Reshaping a nanobody's interface with RecX

The starting design was a nanobody modelled against the helices and adjoining loops of the regulatory protein RecX from Veillonellaceae. A structure prediction model supplied every pose and judged every variant's interface, so structures and outcomes alike were computed rather than measured. Residues are numbered sequentially along each chain, not by an antibody scheme.

Target sequence: MDYREAYEKALQLLNVRFLSEGELKAKLRRRGVDDDVLKDVVAALEGEHFLDDQRLARDVYRYYARKGQYGHLYIVNRLRRRCLPVPEDVERPDEYALAGNLVKRKFSYRADEARKAARFLQYRGFSPSVIRDVLEDFTVH

Starting nanobody: EVQLVESGGGVVQPGGSLRLSCVASRITSSINIMAWYRQTPGNQRDWLATINNNGQTFYADSVKGRFTVSRDNAKNTVYLQMNSLRPEDTALYYCRDLSTFYWGQGTLVTVSS

Predicted starting complex, target first:
């Protein structure tokens, strides 16, 4: 696949979803695009502002943070799976407030539900210290 | 083949608003990645914003928060809503389908006090 064909395929992929450089390279490599052609395509797309890992990482981080259902570790894992850096210039979730709100809506604060609440918060990427602090409410109630 | 027609430019006071339109005549392809640029005399074209088929957007820092790109796929049209306009926003505005090298004549925006 020559440069022009590879560039056109890259645009078709980006038309569906903005991709990281790593995601785009993997998709084009599977289609038989040589590394020299990949390098030129990526450089052109970055020059045209259609490929920008830092911008995409900020957008992805903010998307998950705004849903109000995820801790920092979840978002970092989502970024890693997409070959994206962890952005330094984004507001992190207030994990204690979010975790508290989630368990308030889903659990009755009985001691027999604490393990279930801990697992629920762990899957959503809340830090161990936040989970521990939120679960103290279950032992008080 | 894509033909692009920009419209909606005009003269506006600082702080005013304009909405630019870009109509694509490509019938066999419903949507491509579309972008807005602007150019002042003697300078390179500056990228402003990009929108893909699913409505994801990127903005240049200079216009983020003031400009909004959107699309109406049924009309093959992309829009640039420009708010809080400043004299430095005076330029010739272009849209572009990134699958082609085509540049239209653009639509002139003049922001004058």
């Amino acid at each position: 696949m020559d440069y022009r064909e590879a560039y056109e395929k890259a645009l078709q992929l980006l038309n569906v979803r903005f991709l990281s450089e790593g995601e785009l390279k993997a998709k084009l490599r599977r289609r038989g695009v040589d590394d020299d052609v990949l390098k030129d395509v990526v450089a052109a797309l970055e020059g045209e502002h259609f490929l920008d890992d830092q911008r995409l990482a900020r957008d992805v981080y903010r998307y998950y943070a705004r849903k109000g259902q995820y801790g920092h570790l979840y978002i970092v894992n989502r970024l890693r799976r997409r070959c994206l850096p962890v952005p330094e210039d984004v507001e992190r979730p207030d994990e204690y407030a979010l975790a508290g709100n989630l368990v308030k809506r889903k659990f009755s604060y009985r001691a027999d539900e604490a393990r279930k609440a801990a697992r629920f918060l762990q899957y959503r990427g809340f830090s161990p210290s936040v989970i521990r602090d939120v679960l103290e409410d279950f032992t008080v109630h | 083949e894509v033909q692009l027609v920009e419209s909606g430019g005009g003269v506006v006071q600082p702080g005013g608003s304009l909405r630019l339109s870009c109509v694509a005549s490509r019938i066999t392809s419903s949507i491509n990645i579309m972008a807005w640029y602007r150019q002042t005399p003697g300078n390179q074209r500056d990228w402003l914003a990009t929108i893909n088929n699913n409505g994801q957007t990127f903005y240049a820092d200079s216009v983020k928060g003031r400009f909004t790109v959107s699309r109406d796929n049924a009309k093959n049209t992309v829009y640039l809503q420009m708010n809080s306009l400043r004299p430095e926003d005076t330029a010739l505005y272009y849209c572009r389908d990134l699958s082609t090298f085509y540049w239209g004549q653009g639509t002139l925006v003049t922001v004058s006090s």

The nanobody's CDR2 followed the RecX stretch from Leu14 to Phe18, hydrogen bonding to its backbone through Asn52, Asn53, Asn54 and Gln56. The nanobody's Ile33, Thr50 and Leu98 gathered around RecX Phe50, while its Tyr37 and Arg96 met RecX Glu48. Each round altered the running best, initially this design, and was compared with it.

Round 1 changed the nanobody's threonine 50 to isoleucine, glutamine 56 to phenylalanine and leucine 98 to tryptophan. The variant underperformed in silico. Thr50 and Leu98 had both rested on RecX Phe50, and Gln56 had bonded to the backbone of RecX Phe18. Crowding or the loss of that bond could be responsible, but the model could not place the variant reliably, and no single change can be blamed.

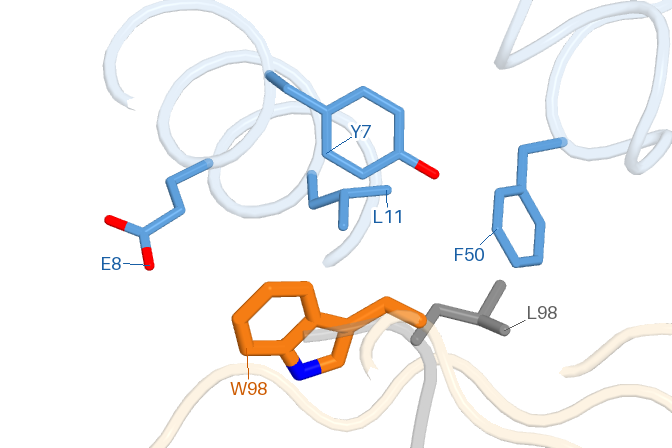
Leucine 98 to tryptophan near RecX Leu11 and Phe50, with the old side chain gray, the new one orange and target residues blue. Here and below, any dashes link polar atoms that lie close in one sampled model; only those that persist from model to model count as bonds in the text.

Round 2 changed isoleucine 33 in CDR1 to glutamate, and predicted affinity fell sharply. The isoleucine had nestled against RecX Leu14, Asn15 and Phe50. No dependable pose emerged for the glutamate, probably because burying a charge on this largely nonpolar patch means stripping away its water with little in return.

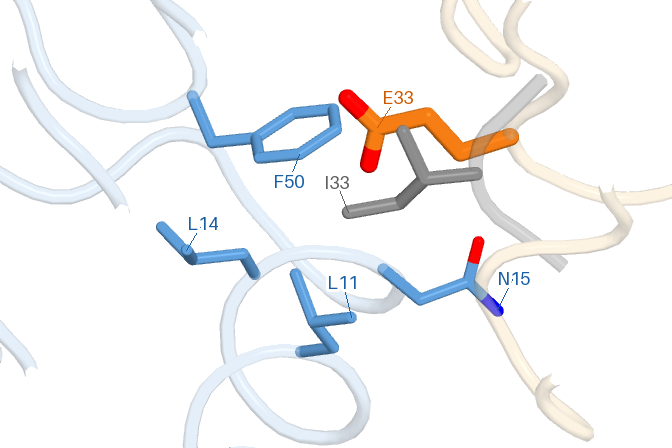
Isoleucine 33 to glutamate beside RecX Leu11, Leu14, Asn15 and Phe50.

In round 3, arginine 96 in CDR3 went to glutamate, which the calculation strongly disfavored. The arginine had formed a salt bridge with RecX Glu48. Reversing the charge would turn attraction into repulsion, a likely reason the docking became uncertain.

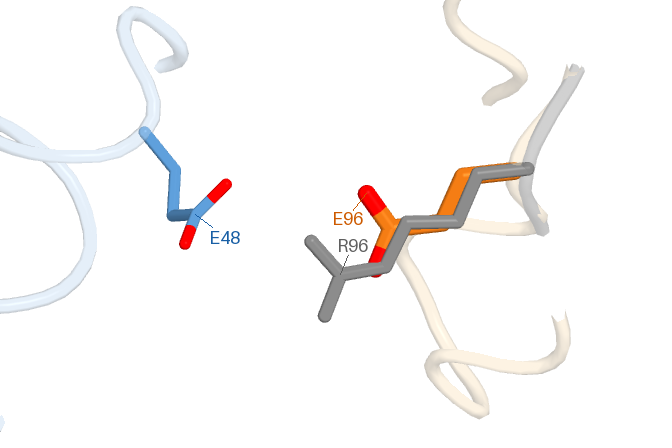
Arginine 96 to glutamate near RecX Glu48, with the variant laid onto the earlier pose.

Round 4 combined isoleucine 31 to glutamine, glutamine 56 to methionine and phenylalanine 101 to tryptophan. The modelled interface deteriorated. Ile31 had only grazed RecX Asn15, and Phe101 had no steady partner. Suspicion therefore falls on methionine, which matches glutamine's reach but lacks its hydrogen-bonding amide, though the unresolved pose could not confirm this.

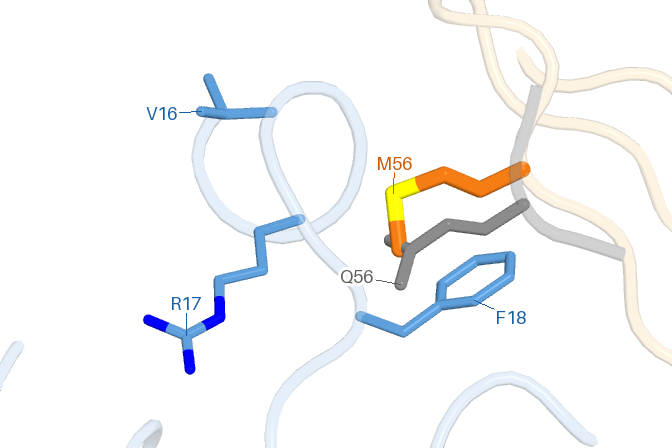
Glutamine 56 to methionine beside RecX Val16, Arg17 and Phe18.

Round 5 took asparagine 32 to tyrosine, glutamine 56 to leucine and serine 99 to tyrosine. By the model, this variant was much less likely to bind. Asn32 and Ser99 had lightly brushed RecX Asn15 and Leu11, respectively. The new rings may have been too bulky, and leucine could not supply glutamine's hydrogen bond, but there was no trustworthy pose to distinguish these explanations.

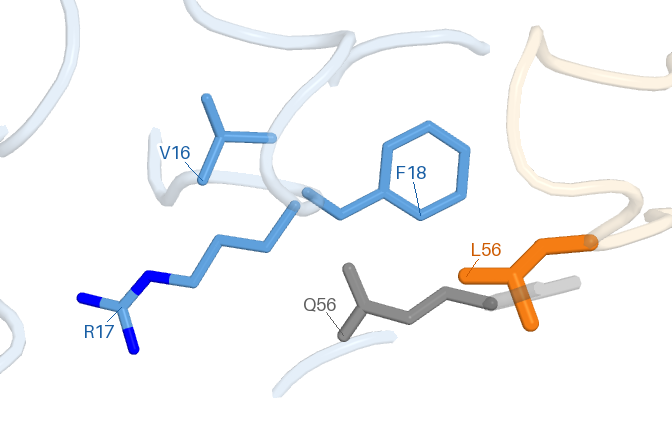
Glutamine 56 to leucine next to RecX Val16, Arg17 and Phe18.

Round 6 changed asparagine 52 to methionine, and the design underperformed badly in silico. This CDR2 asparagine had bonded to the backbone of RecX Leu14 while lying against Asn15 and Phe18. The variant found no clear placement, suggesting that the spot needs a short polar side chain to satisfy the target's backbone.

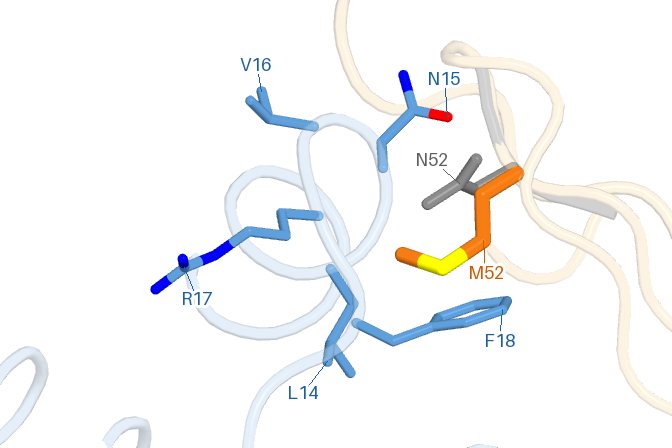
Asparagine 52 to methionine along RecX Leu14 to Phe18, with the variant laid onto the earlier pose.

Round 7 brought together asparagine 52 to glutamine, phenylalanine 58 to valine and arginine 96 to histidine. Predicted affinity dropped steeply. Glutamine keeps the amide but extends it by a carbon, valine is smaller than the ring that had met RecX Phe18, Arg55 and Leu56, and histidine is short and usually uncharged, a poor partner for RecX Glu48. With the pose in doubt, any of them could have contributed.

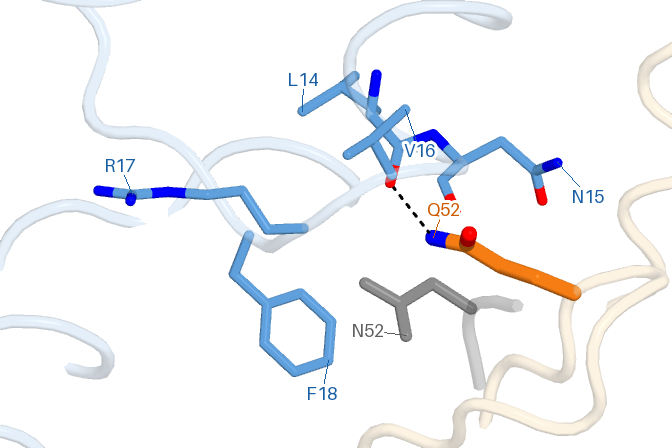
Asparagine 52 to glutamine along RecX Leu14 to Phe18.

In round 8, phenylalanine 101 in CDR3 went to leucine, and predicted affinity stayed about the same. Neither side chain held a lasting contact with RecX, which probably explains the indifference. The starting design remained the running best.

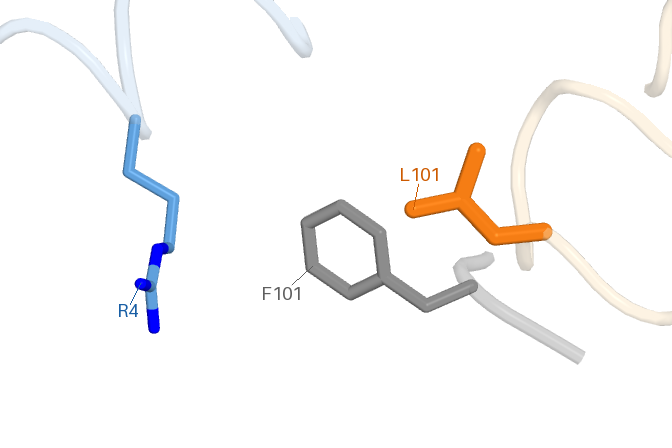
Phenylalanine 101 to leucine, shown with RecX Arg4.

Round 9 changed asparagine 32 to methionine and phenylalanine 58 to glycine. The modelled interface improved, and the pair entered the running best. Met32 skimmed RecX Asn15 much as asparagine had. Gly58 kept only faint contact with RecX Phe18 and Arg55, and the nanobody's Trp47 lost its contact with that arginine. These thinner contacts do not explain the gain. Removing the ring may have let the surfaces settle together, but neither change was tested alone.

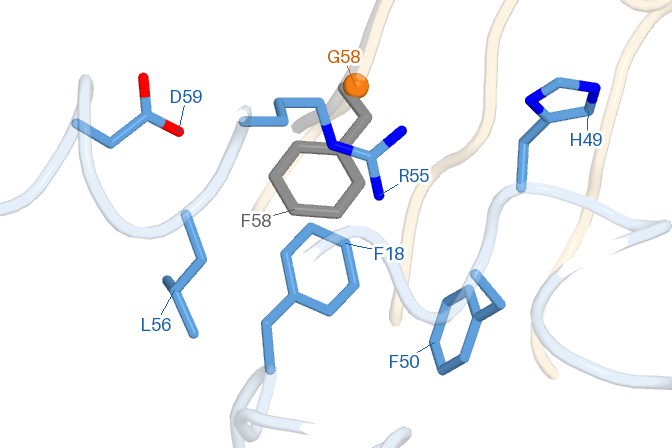
Phenylalanine 58 to glycine near RecX Phe18, Arg55 and Leu56.

Round 10 changed asparagine 54 to tyrosine, and the calculation heavily disfavored it. The tyrosine leaned on RecX Val16 but lost asparagine's hydrogen bond to that residue's backbone. Next door, the nanobody's Asn53 lost its backbone bond and packing with RecX Asn15. One bulky substitution thus seems to have loosened the neighboring part of CDR2 too.

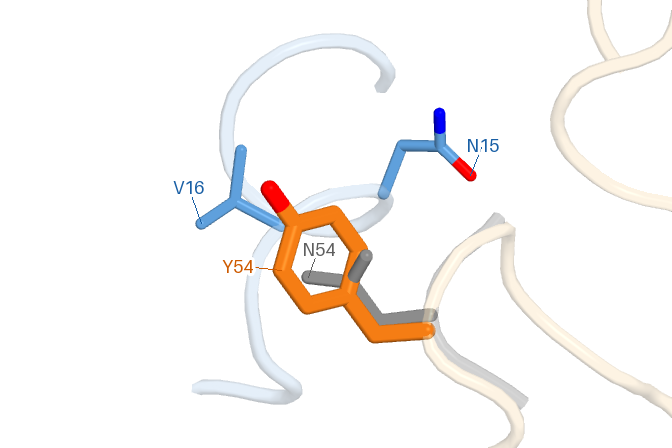
Asparagine 54 to tyrosine beside RecX Asn15 and Val16.

Round 11 took arginine 96 to glycine, making the design far less likely to bind, by the model. The side chain that had paired with RecX Glu48 was gone, and the pose became unreliable. Since glycine adds no repulsion, the salt bridge itself appears to matter.

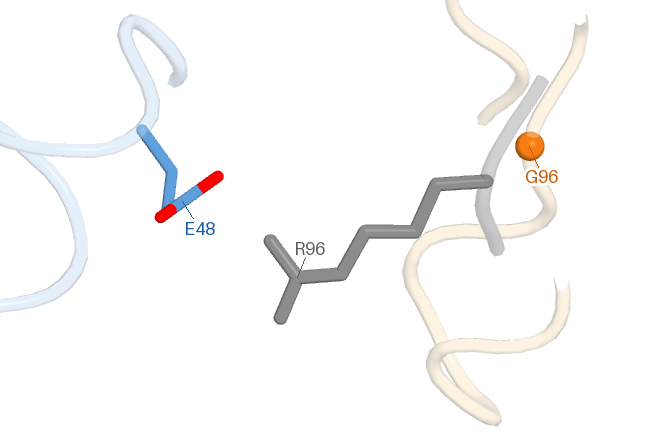
Arginine 96 to glycine opposite RecX Glu48.

Round 12 paired asparagine 52 to methionine with glutamine 56 to tyrosine. Predicted affinity fell a long way. Both amides that had bonded to the RecX backbone, at Leu14 and Phe18, were removed, and the model settled on no convincing arrangement. The methionine had already been damaging alone, so this says little about the tyrosine.

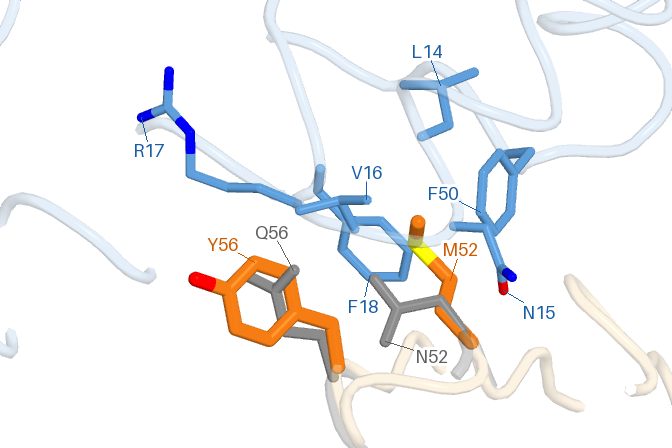
Asparagine 52 to methionine and glutamine 56 to tyrosine near RecX Leu14 to Phe18, with the variant laid onto the earlier pose.

In round 13, glutamine 56 went to arginine, and the modelled interface deteriorated severely. Glutamine had lain along RecX Arg17 and Phe18, bonding to the latter's backbone. Arginine is longer and would bring positive charge close to RecX Arg17. Its placement was uncertain, but together with the earlier substitutions here, the result points to a need for a neutral amide.

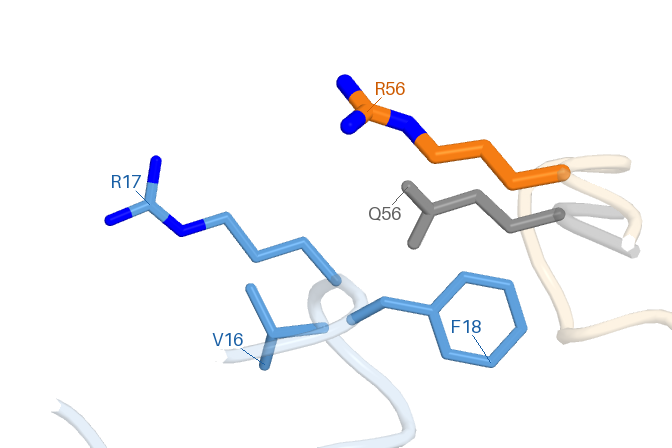
Glutamine 56 to arginine beside RecX Val16, Arg17 and Phe18.

Round 14 changed threonine 50 in CDR2 to leucine. This variant outperformed the running best in silico and replaced it. Threonine had reached only RecX Phe50, whereas leucine also met RecX Phe18 and His49. A longer nonpolar side chain probably filled the space among these rings better, outweighing some lost packing between the nanobody's Asn53 and RecX Asn15. Isoleucine had appeared here in round 1, but its companion changes obscured its effect.

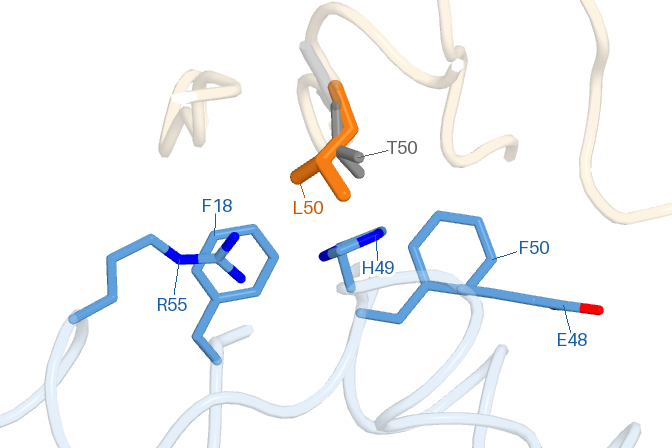
Threonine 50 to leucine among RecX Phe18, His49 and Phe50.

Round 15 changed leucine 98 in CDR3 to methionine, and the calculation showed no real preference. In the running best, leucine rested on RecX Leu11, while methionine lay against RecX Glu48 and Phe50 instead. This looks like an even trade, and the change was not kept.

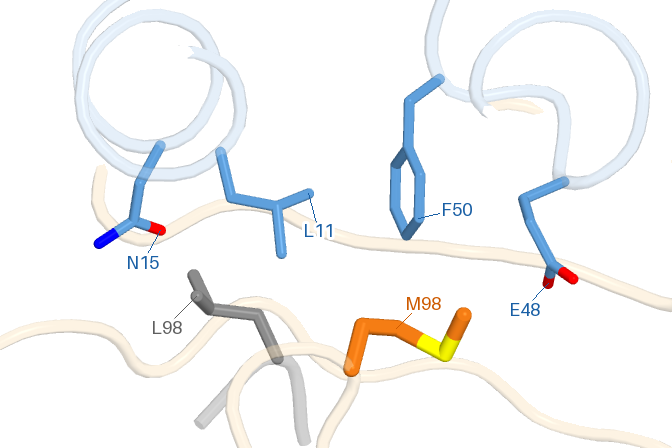
Leucine 98 to methionine near RecX Leu11, Glu48 and Phe50.

Round 16 combined threonine 57 to isoleucine, glycine 58 to isoleucine and leucine 98 to methionine. Predicted affinity rose, and all three were carried forward. Ile58 sat against RecX Phe18 and Arg55, where glycine had offered almost nothing. Ile57, like the threonine before it, remained peripheral, and Met98 repeated its shift toward RecX Glu48 and Phe50.

Elsewhere, the nanobody's Ser30 gained a backbone hydrogen bond to RecX Asn15, and its Ile31 met RecX Leu11 and Gln12. Its Leu50 lost contact with RecX Phe18, and its Lys64 was no longer near the like charge of RecX Arg58. Because methionine alone had been neutral, the CDR2 changes plausibly mattered, although their separate shares are unknown.

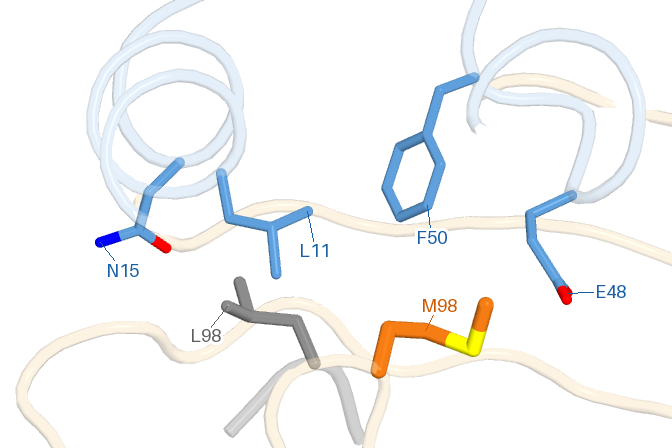
Leucine 98 to methionine, shown with RecX Leu11, Asn15, Glu48 and Phe50.

Round 17 changed asparagine 54 to arginine, glutamine 56 to tyrosine and arginine 96 to lysine. By the model, binding became much less likely. Arg54 and Tyr56 still touched RecX Val16 and Phe18, respectively, but both backbone hydrogen bonds vanished. Lys96 kept the positive charge yet made no steady contact, perhaps lacking arginine's reach toward RecX Glu48. The nanobody's Ile33 and Phe101 also parted from RecX Leu11 and Tyr7. The penalty cannot be divided among the changes.

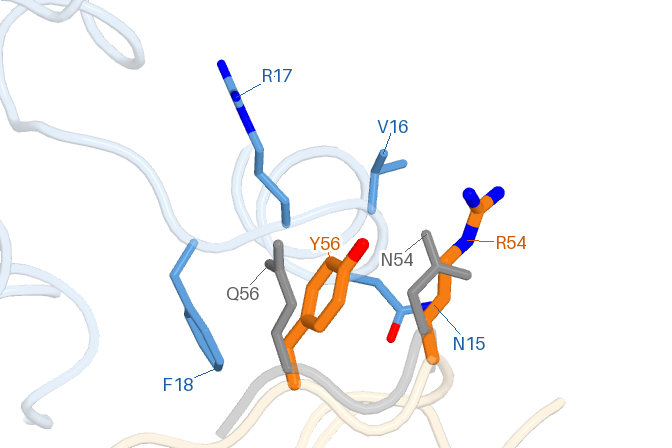
Glutamine 56 to tyrosine and asparagine 54 to arginine along RecX Asn15 to Phe18.

Round 18 took serine 30 to valine, isoleucine 58 to phenylalanine and phenylalanine 101 to tyrosine. The combination was disfavored by the calculation. Val30 preserved the backbone bond to RecX Asn15, and Phe58 met RecX Phe18 and Arg55 as isoleucine had, while the nanobody's Leu50 exchanged RecX His49 for Phe18. Phe101 had by now come to rest on RecX Tyr7 and Glu48, but tyrosine only brushed Tyr7. That loss or the bulkier ring at 58 may explain the decline.

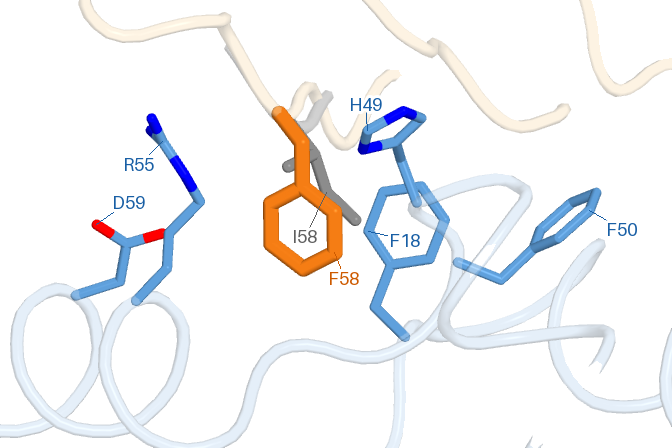
Isoleucine 58 to phenylalanine near RecX Phe18, His49 and Arg55.

The best design overall came from round 16, carrying Met32, Leu50, Ile57, Ile58 and Met98. It far outperformed the start in silico, and its interface was predicted with confidence.

Final nanobody: EVQLVESGGGVVQPGGSLRLSCVASRITSSIMIMAWYRQTPGNQRDWLALINNNGQIIYADSVKGRFTVSRDNAKNTVYLQMNSLRPEDTALYYCRDMSTFYWGQGTLVTVSS

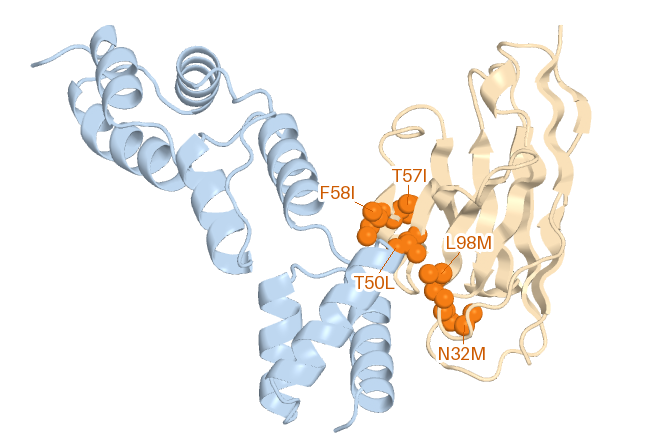
The final complex, with RecX pale blue, the nanobody pale orange and side chains that differ from the start as orange spheres.

Against RecX, the predictions favor a binder that hydrogen bonds to the target's backbone from Leu14 to Phe18. On this nanobody, that means keeping the neutral amides of Asn52, Asn54 and Gln56, along with the backbone bond from Asn53. They also favor arginine at 96, opposite RecX Glu48. Around RecX Phe50 and Phe18, they favor medium-sized nonpolar side chains: isoleucine at 33, leucine at 50, leucine or methionine at 98 and, on evidence from combined changes only, isoleucine at 58. The changes to avoid, by the model, are putting an acid at 33, removing or reversing the charge at 96, and trading the CDR2 amides for nonpolar, aromatic or positively charged side chains.